User: What surface does this nanobody cover on its target, the PABC domain of Arabidopsis thaliana polyadenylate-binding protein 3?

Target: PISKLTSSLASASPADRTRMLGEQLYPLVERHEPLHVAKVTGMLLEMDQAEILHLMESPEALKSKVSEALDVLRLSVD

Starting nanobody: EVKLVESGGGLVQPGGSLRLSCAASGRTSSIRLMGWYRQTPGKQRDLVAGITSSGRTIYGDSVKGRFTISRDNTKNTVYLQMNSLKPEDTAVYYCAATVDFRRSFREREYWGQGTQVTVSS

Folding the sequences together gives this model.
Amino acid sequence: PISKLTSSLASASPADRTRMLGEQLYPLVERHEPLHVAKVTGMLLEMDQAEILHLMESPEALKSKVSEALDVLRLSVD
Amino acid sequence: EVKLVESGGGLVQPGGSLRLSCAASGRTSSIRLMGWYRQTPGKQRDLVAGITSSGRTIYGDSVKGRFTISRDNTKNTVYLQMNSLKPEDTAVYYCAATVDFRRSFREREYWGQGTQVTVSS
Repeated sequence: PISKLTSSLASASPADRTRMLGEQLYPLVERHEPLHVAKVTGMLLEMDQAEILHLMESPEALKSKVSEALDVLRLSVD
Repeated sequence: EVKLVESGGGLVQPGGSLRLSCAASGRTSSIRLMGWYRQTPGKQRDLVAGITSSGRTIYGDSVKGRFTISRDNTKNTVYLQMNSLKPEDTAVYYCAATVDFRRSFREREYWGQGTQVTVSS
């Protein structure tokens, strides 16, 4: 549940917050993008925490954001 | 470090079949995704098929319905069954394996040396 995650984030160091968000986000990203899960997760973690938490609660928003990240990845790949 | 060895390429007539194999060795327990890419001269490598450690399969649009990727019980070897081959399937086929480093949100790709598949008209 997001409420337990939010409570844990409040007591965590900044570095631990990124890791905690990434661990929760990674399996959700994998459902939409099995090829580049770690890279896409890392790109999404650059957003504000509030936006990341919204993605965890909204499958449609997450799907859209993953698609945007993949578009960026394709343009930057040689 | 992961090492990949492909086999099974060759020359085949249109409509024929081939079965590619890719054996992985080294630190194989950390592999998240194994699969096949193909490359024709002057083009980038295109995804052909992939299979995740959980068994989920992915196919490129041009091969869907004709190619099947599978993995043996050890998960160290993947196979690509290629049916109804067409001249446009002619390419070098590369096995690839992806290892994720989740703590740093990075991935590393390992590549085989490639095996030629030629479909002559």

Model: It covers a helical face including target Gly22, Tyr26, Gly42 and Leu45, plus the target's Pro34–His36 loop. Numbering is sequential along each chain, not by an antibody scheme. Every structure and effect on binding here comes from computation rather than experiment.

User: Each trial alters the best design so far. What does Arg32His/Leu33Phe/Arg56Ser do to the starting nanobody?

Model: It is expected to hurt. Both arginines hydrogen-bond to the target's backbone, and Leu33 rests against target Leu35. Shorter replacements for the arginines may not reach, but no reliable pose emerges to confirm that.

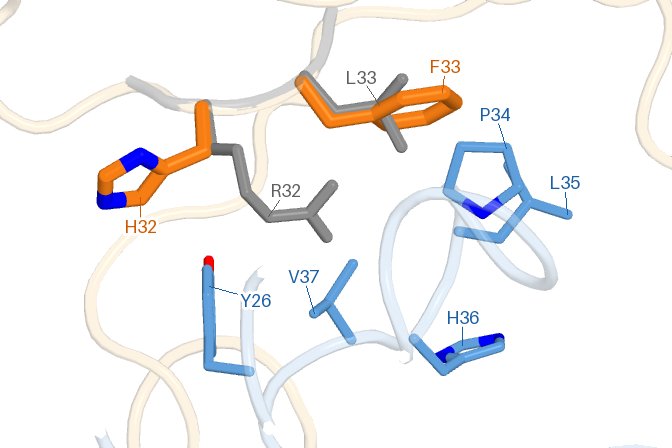
Arg32His and Leu33Phe are overlaid on the earlier pose near target Pro34 and Leu35, with old side chains gray, new ones orange and target residues blue. Here and below, any dashes link polar atoms that lie close in one sampled model; some don't hold up in repeat predictions, and the text doesn't count them.

User: And Ser29Asp/Arg32His/Glu109Leu?

Model: A predicted loss. Of the replaced residues, only Arg32 makes substantial contact, at target Pro34, Leu35 and Val37. The variant's placement is uncertain, so the cause stays open.

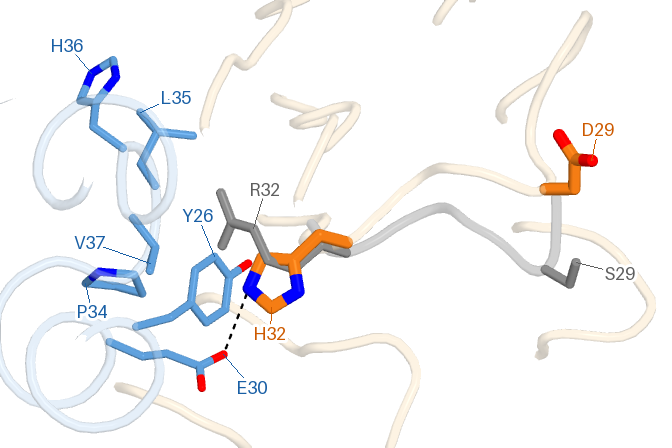
Arg32His and Ser29Asp appear with target Glu30, Pro34 and Val37.

User: What about Arg32Ser/Ile58Met/Asp100Thr/Phe105Gln?

Model: This is predicted to be harmful. Asp100 hydrogen-bonds to target Tyr26, while Phe105 covers target Gly22, Thr41, Gly42 and Leu45. Polar glutamine may suit that patch poorly, though the new contacts cannot be established.

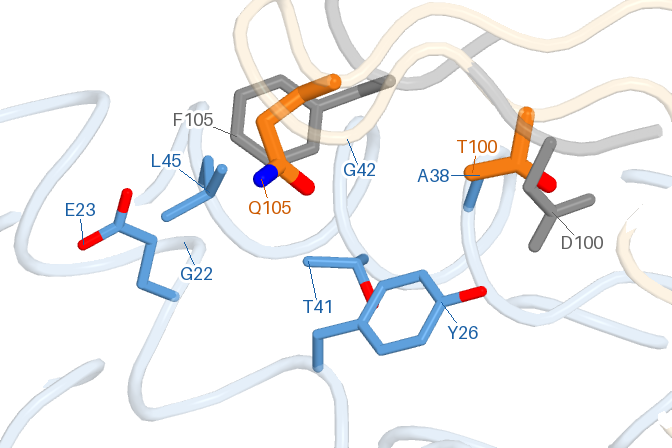
Phe105Gln and Asp100Thr are shown with target Gly22, Tyr26 and Gly42.

User: How does Arg32Thr/Arg102Ser fare?

Model: It is expected to hurt. Small side chains replace arginines that reach the target's loop and its Tyr26. Lost reach is plausible, but there is no dependable pose.

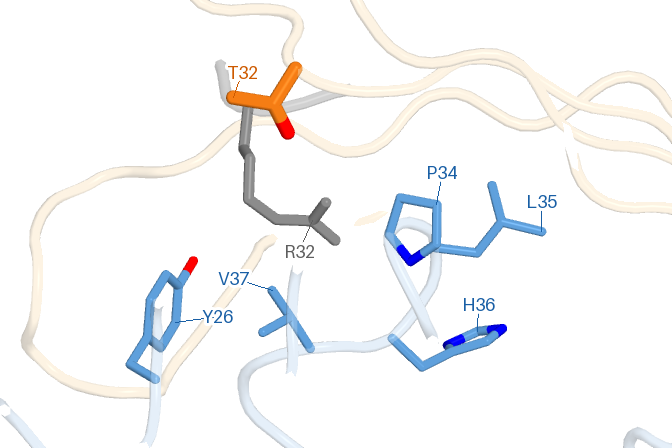
Arg32Thr is shown near target Pro34, Leu35 and Val37.

User: And Arg32His/Phe105Trp?

Model: A large predicted gain, and both swaps carry forward. Trp105 keeps phenylalanine's contacts and adds target Tyr26 and Ala38. Glycines leave room on a helix surface, which the broader ring probably fills better. His32 retains the bond to target Pro34's backbone, loses the one to Leu35, and lies against Glu30 and Val37. The two swaps arrive together, so neither gets sole credit.

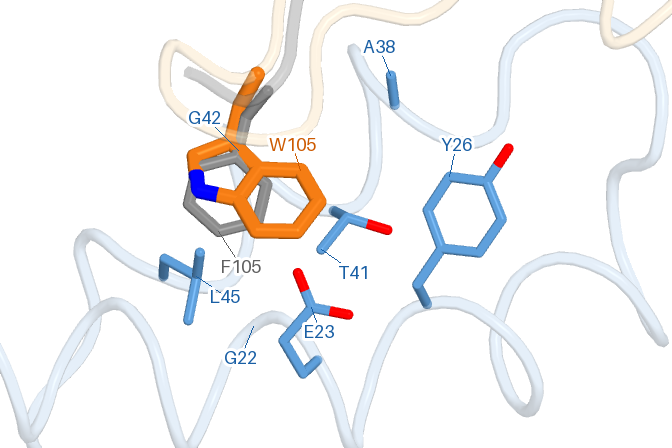
Phe105Trp appears among target Gly22, Tyr26, Ala38 and Gly42.

User: What comes of Thr98Ile/Arg108Glu/Glu109Met?

Model: It is predicted to be helpful, and all three stay. Thr98 in CDR3 has no stable contact, whereas Ile98 meets target Leu35, a hydrophobic pairing that may explain the gain. Neither Glu108 nor Met109 steadily engages the target.

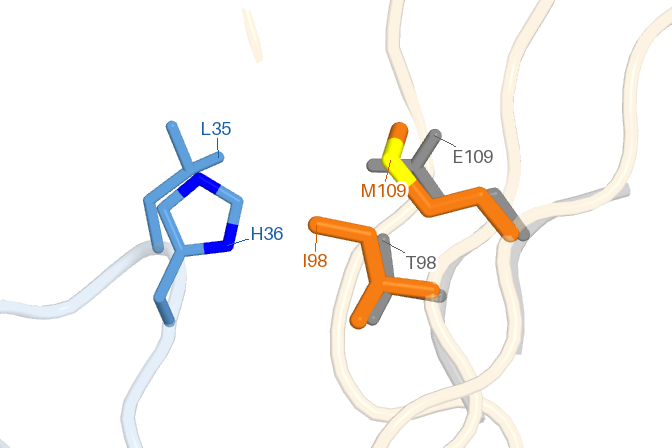
Thr98Ile and Glu109Met are drawn with target Leu35 and His36.

User: And Leu33Tyr/Arg106Glu?

Model: The pair is expected to hurt. Tyr33 still meets target Leu35, and position 106 still grazes target Ala38. Binder Thr52 and Ser54 gain contacts, but Leu47 loses target Leu35 and Ile58 loses target Pro34. The bulkier tyrosine may shift how the loop is held.

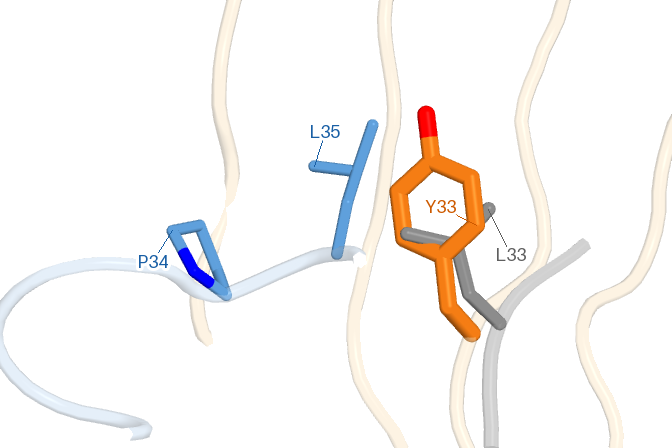
Leu33Tyr is shown beside target Pro34 and Leu35.

User: What about Arg56Phe/Arg102Gln/Glu107Leu?

Model: A large predicted loss. The swaps remove Arg56's hydrogen bonds to the target's backbone, Arg102's salt bridge with target Glu23, and Glu107's hydrogen bond to target His36. These polar links probably matter collectively, although the variant cannot be placed reliably.

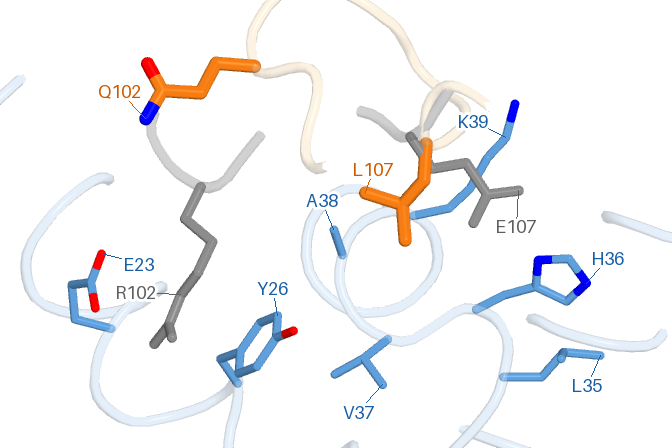
Glu107Leu and Arg102Gln are overlaid on the earlier pose near target Glu23, His36 and Lys39.

User: And Arg56Gln/Ile98Tyr/Trp105Tyr?

Model: This is expected to hurt badly. It replaces residues touching both the target's loop and its glycine patch. With no trustworthy pose, the blame cannot be divided.

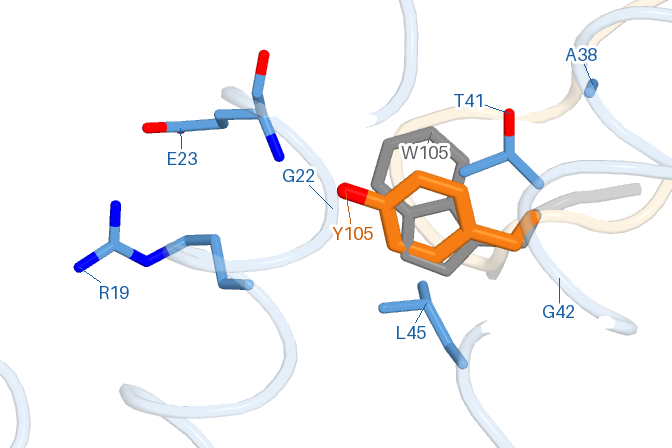
Trp105Tyr appears with target Gly22, Gly42 and Leu45.

User: What does Ser29Asp/Ile58Val do?

Model: It is predicted to be harmless, but brings no gain and is not kept. Position 29 makes no lasting contact either way. The smaller Val58 keeps target Pro34 and gives up Leu35, apparently at little cost.

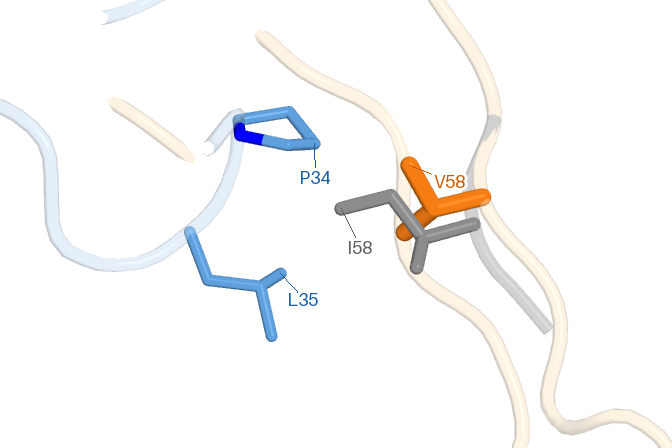
Ile58Val is drawn beside target Pro34 and Leu35.

User: And Ser54Gly/Ile58Phe/Arg102Glu/Glu107Asp?

Model: A predicted loss. Asp107 adds a salt bridge with target Lys39, but Glu102 forfeits the one with target Glu23, which may now repel it, and only skims Tyr26. Phe58 keeps its position's loop contacts, while binder Leu47 and Arg56 lose their packing there.

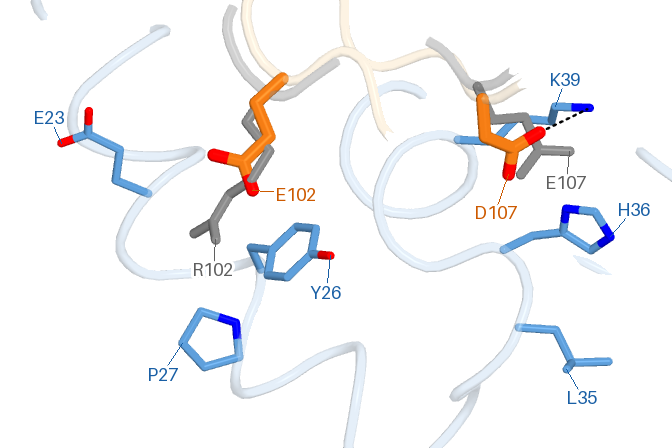
Glu107Asp and Arg102Glu appear with target Glu23, Tyr26 and Lys39.

User: How about Thr57Leu/Ile58Val/Phe101Tyr/Arg106Thr?

Model: It is expected to help, and becomes the best design so far. The contacts do not explain why. Val58 touches target Pro34 and Leu35 as isoleucine does, and the other three make little or no contact. Binder Leu33 even loses target Leu35, and Trp105 loses target Ala38.

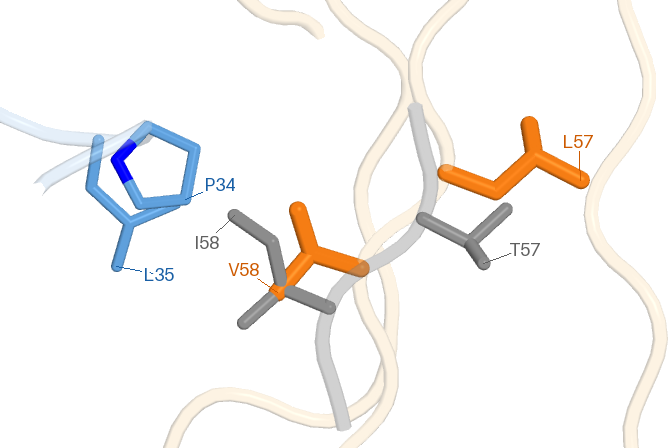
Ile58Val and Thr57Leu are shown with target Pro34 and Leu35.

User: And Arg56Lys/Ile98Glu?

Model: These swaps are predicted to be harmful. Lys56 keeps the charge but loses the bond to target Glu30's backbone, suggesting that arginine's shape matters. Glu98 trades hydrophobic contact with target Leu35 for a hydrogen bond to His36's backbone. Binder His32 also loses a bond it has formed with target Tyr26.

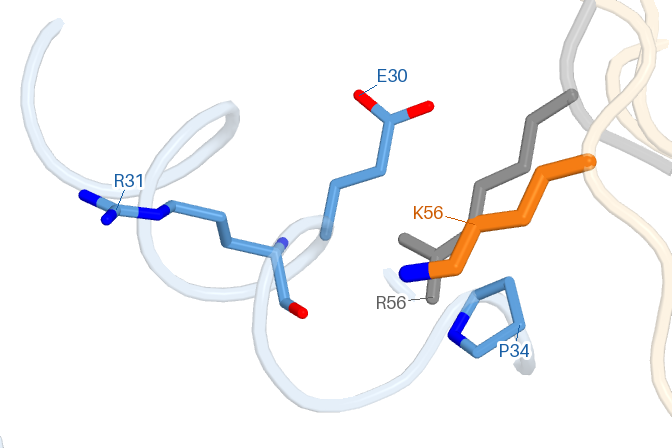
Arg56Lys appears near target Glu30, Arg31 and Pro34.

User: What happens with His32Arg/Ile98Thr/Trp105Phe?

Model: Restoring these starting residues brings a large predicted loss. Arg32 bonds to target Leu35's backbone instead of Tyr26, Thr98 merely brushes target Leu35, and Phe105 no longer covers target Gly42. Reduced hydrophobic coverage is a likely contributor.

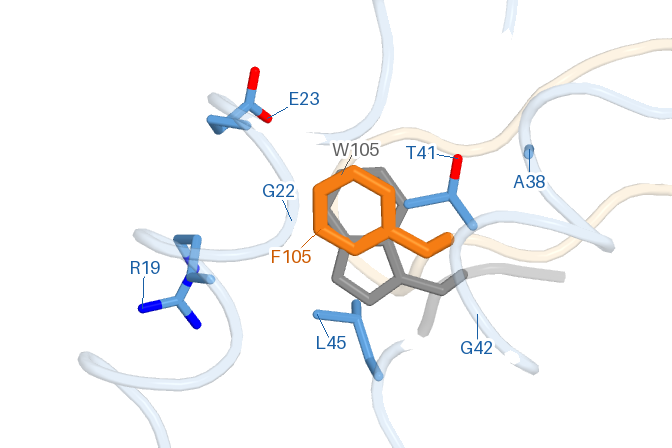
Trp105Phe is drawn among target Gly22, Gly42 and Leu45.

User: How does Thr52His/Ile98Trp/Arg103Thr fare?

Model: It is predicted to be very harmful. Thr52 only grazes target Glu30 and Pro34, Arg103 has no regular partner, and Ile98 sits against target Leu35. Tryptophan or histidine may crowd the target's loop, but the variant's pose is too uncertain to tell.

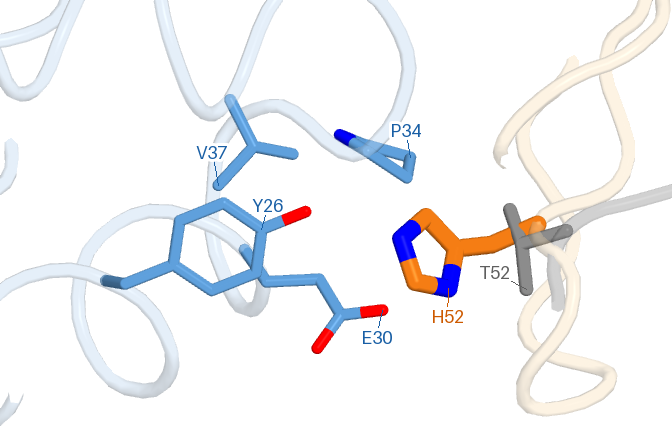
Thr52His is shown near target Tyr26, Glu30 and Pro34.

User: And Ile98Thr/Tyr101Phe/Trp105Phe?

Model: It is expected to hurt greatly. Position 98 again slips from target Leu35, and position 105 loses target Gly42 and Glu23, while either ring at 101 just skims target Ala38. Target Tyr26 loses its bond with binder His32 and its packing with Asp100. Keeping histidine does not rescue the design, which suggests that Ile98, Trp105 or both matter.

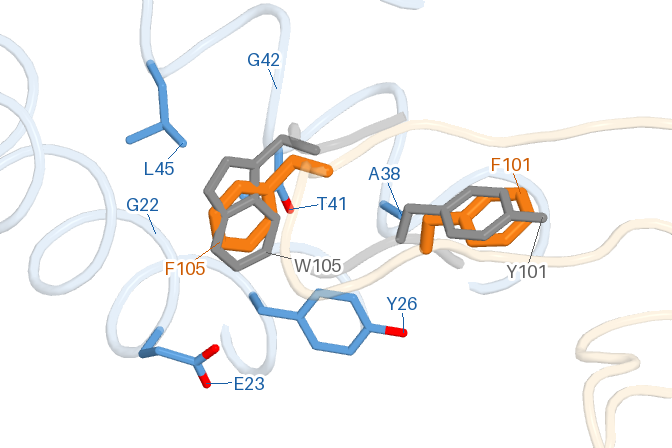
Trp105Phe and Tyr101Phe appear with target Gly22, Tyr26, Ala38 and Gly42.

User: Which design is best overall?

Model: The one carrying Arg32His/Thr57Leu/Ile58Val/Thr98Ile/Phe101Tyr/Phe105Trp/Arg106Thr/Arg108Glu/Glu109Met. It shows a large predicted gain over the start, and its interface is modelled with confidence.

Final nanobody: EVKLVESGGGLVQPGGSLRLSCAASGRTSSIHLMGWYRQTPGKQRDLVAGITSSGRLVYGDSVKGRFTISRDNTKNTVYLQMNSLKPEDTAVYYCAAIVDYRRSWTEEMYWGQGTQVTVSS

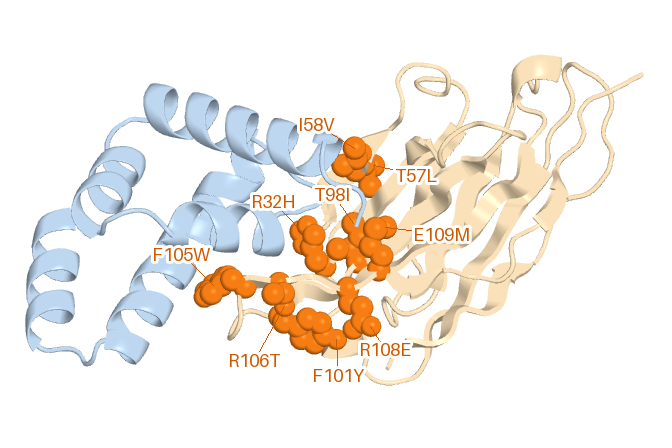
The whole final complex shows the target in pale blue and the binder in pale orange, with side chains that differ from the start as orange spheres.

User: What does this target want from a binder?

Model: The predictions favor a broad aromatic side chain, Trp105, over target Gly22 and Gly42, and aliphatic ones, Leu47, Val58 and Ile98, around target Leu35. Polar binder residues complete the interface: His32 and Asp100 at target Tyr26, Arg56 at target Glu30's backbone, Arg102 opposite target Glu23, and Glu107 beside target His36.

They disfavor smaller side chains at binder position 105, polar or bulky aromatic ones at 98, aromatics at 33, and replacing Arg56 or Arg102. Every trial combines swaps, so each of these preferences remains an inference.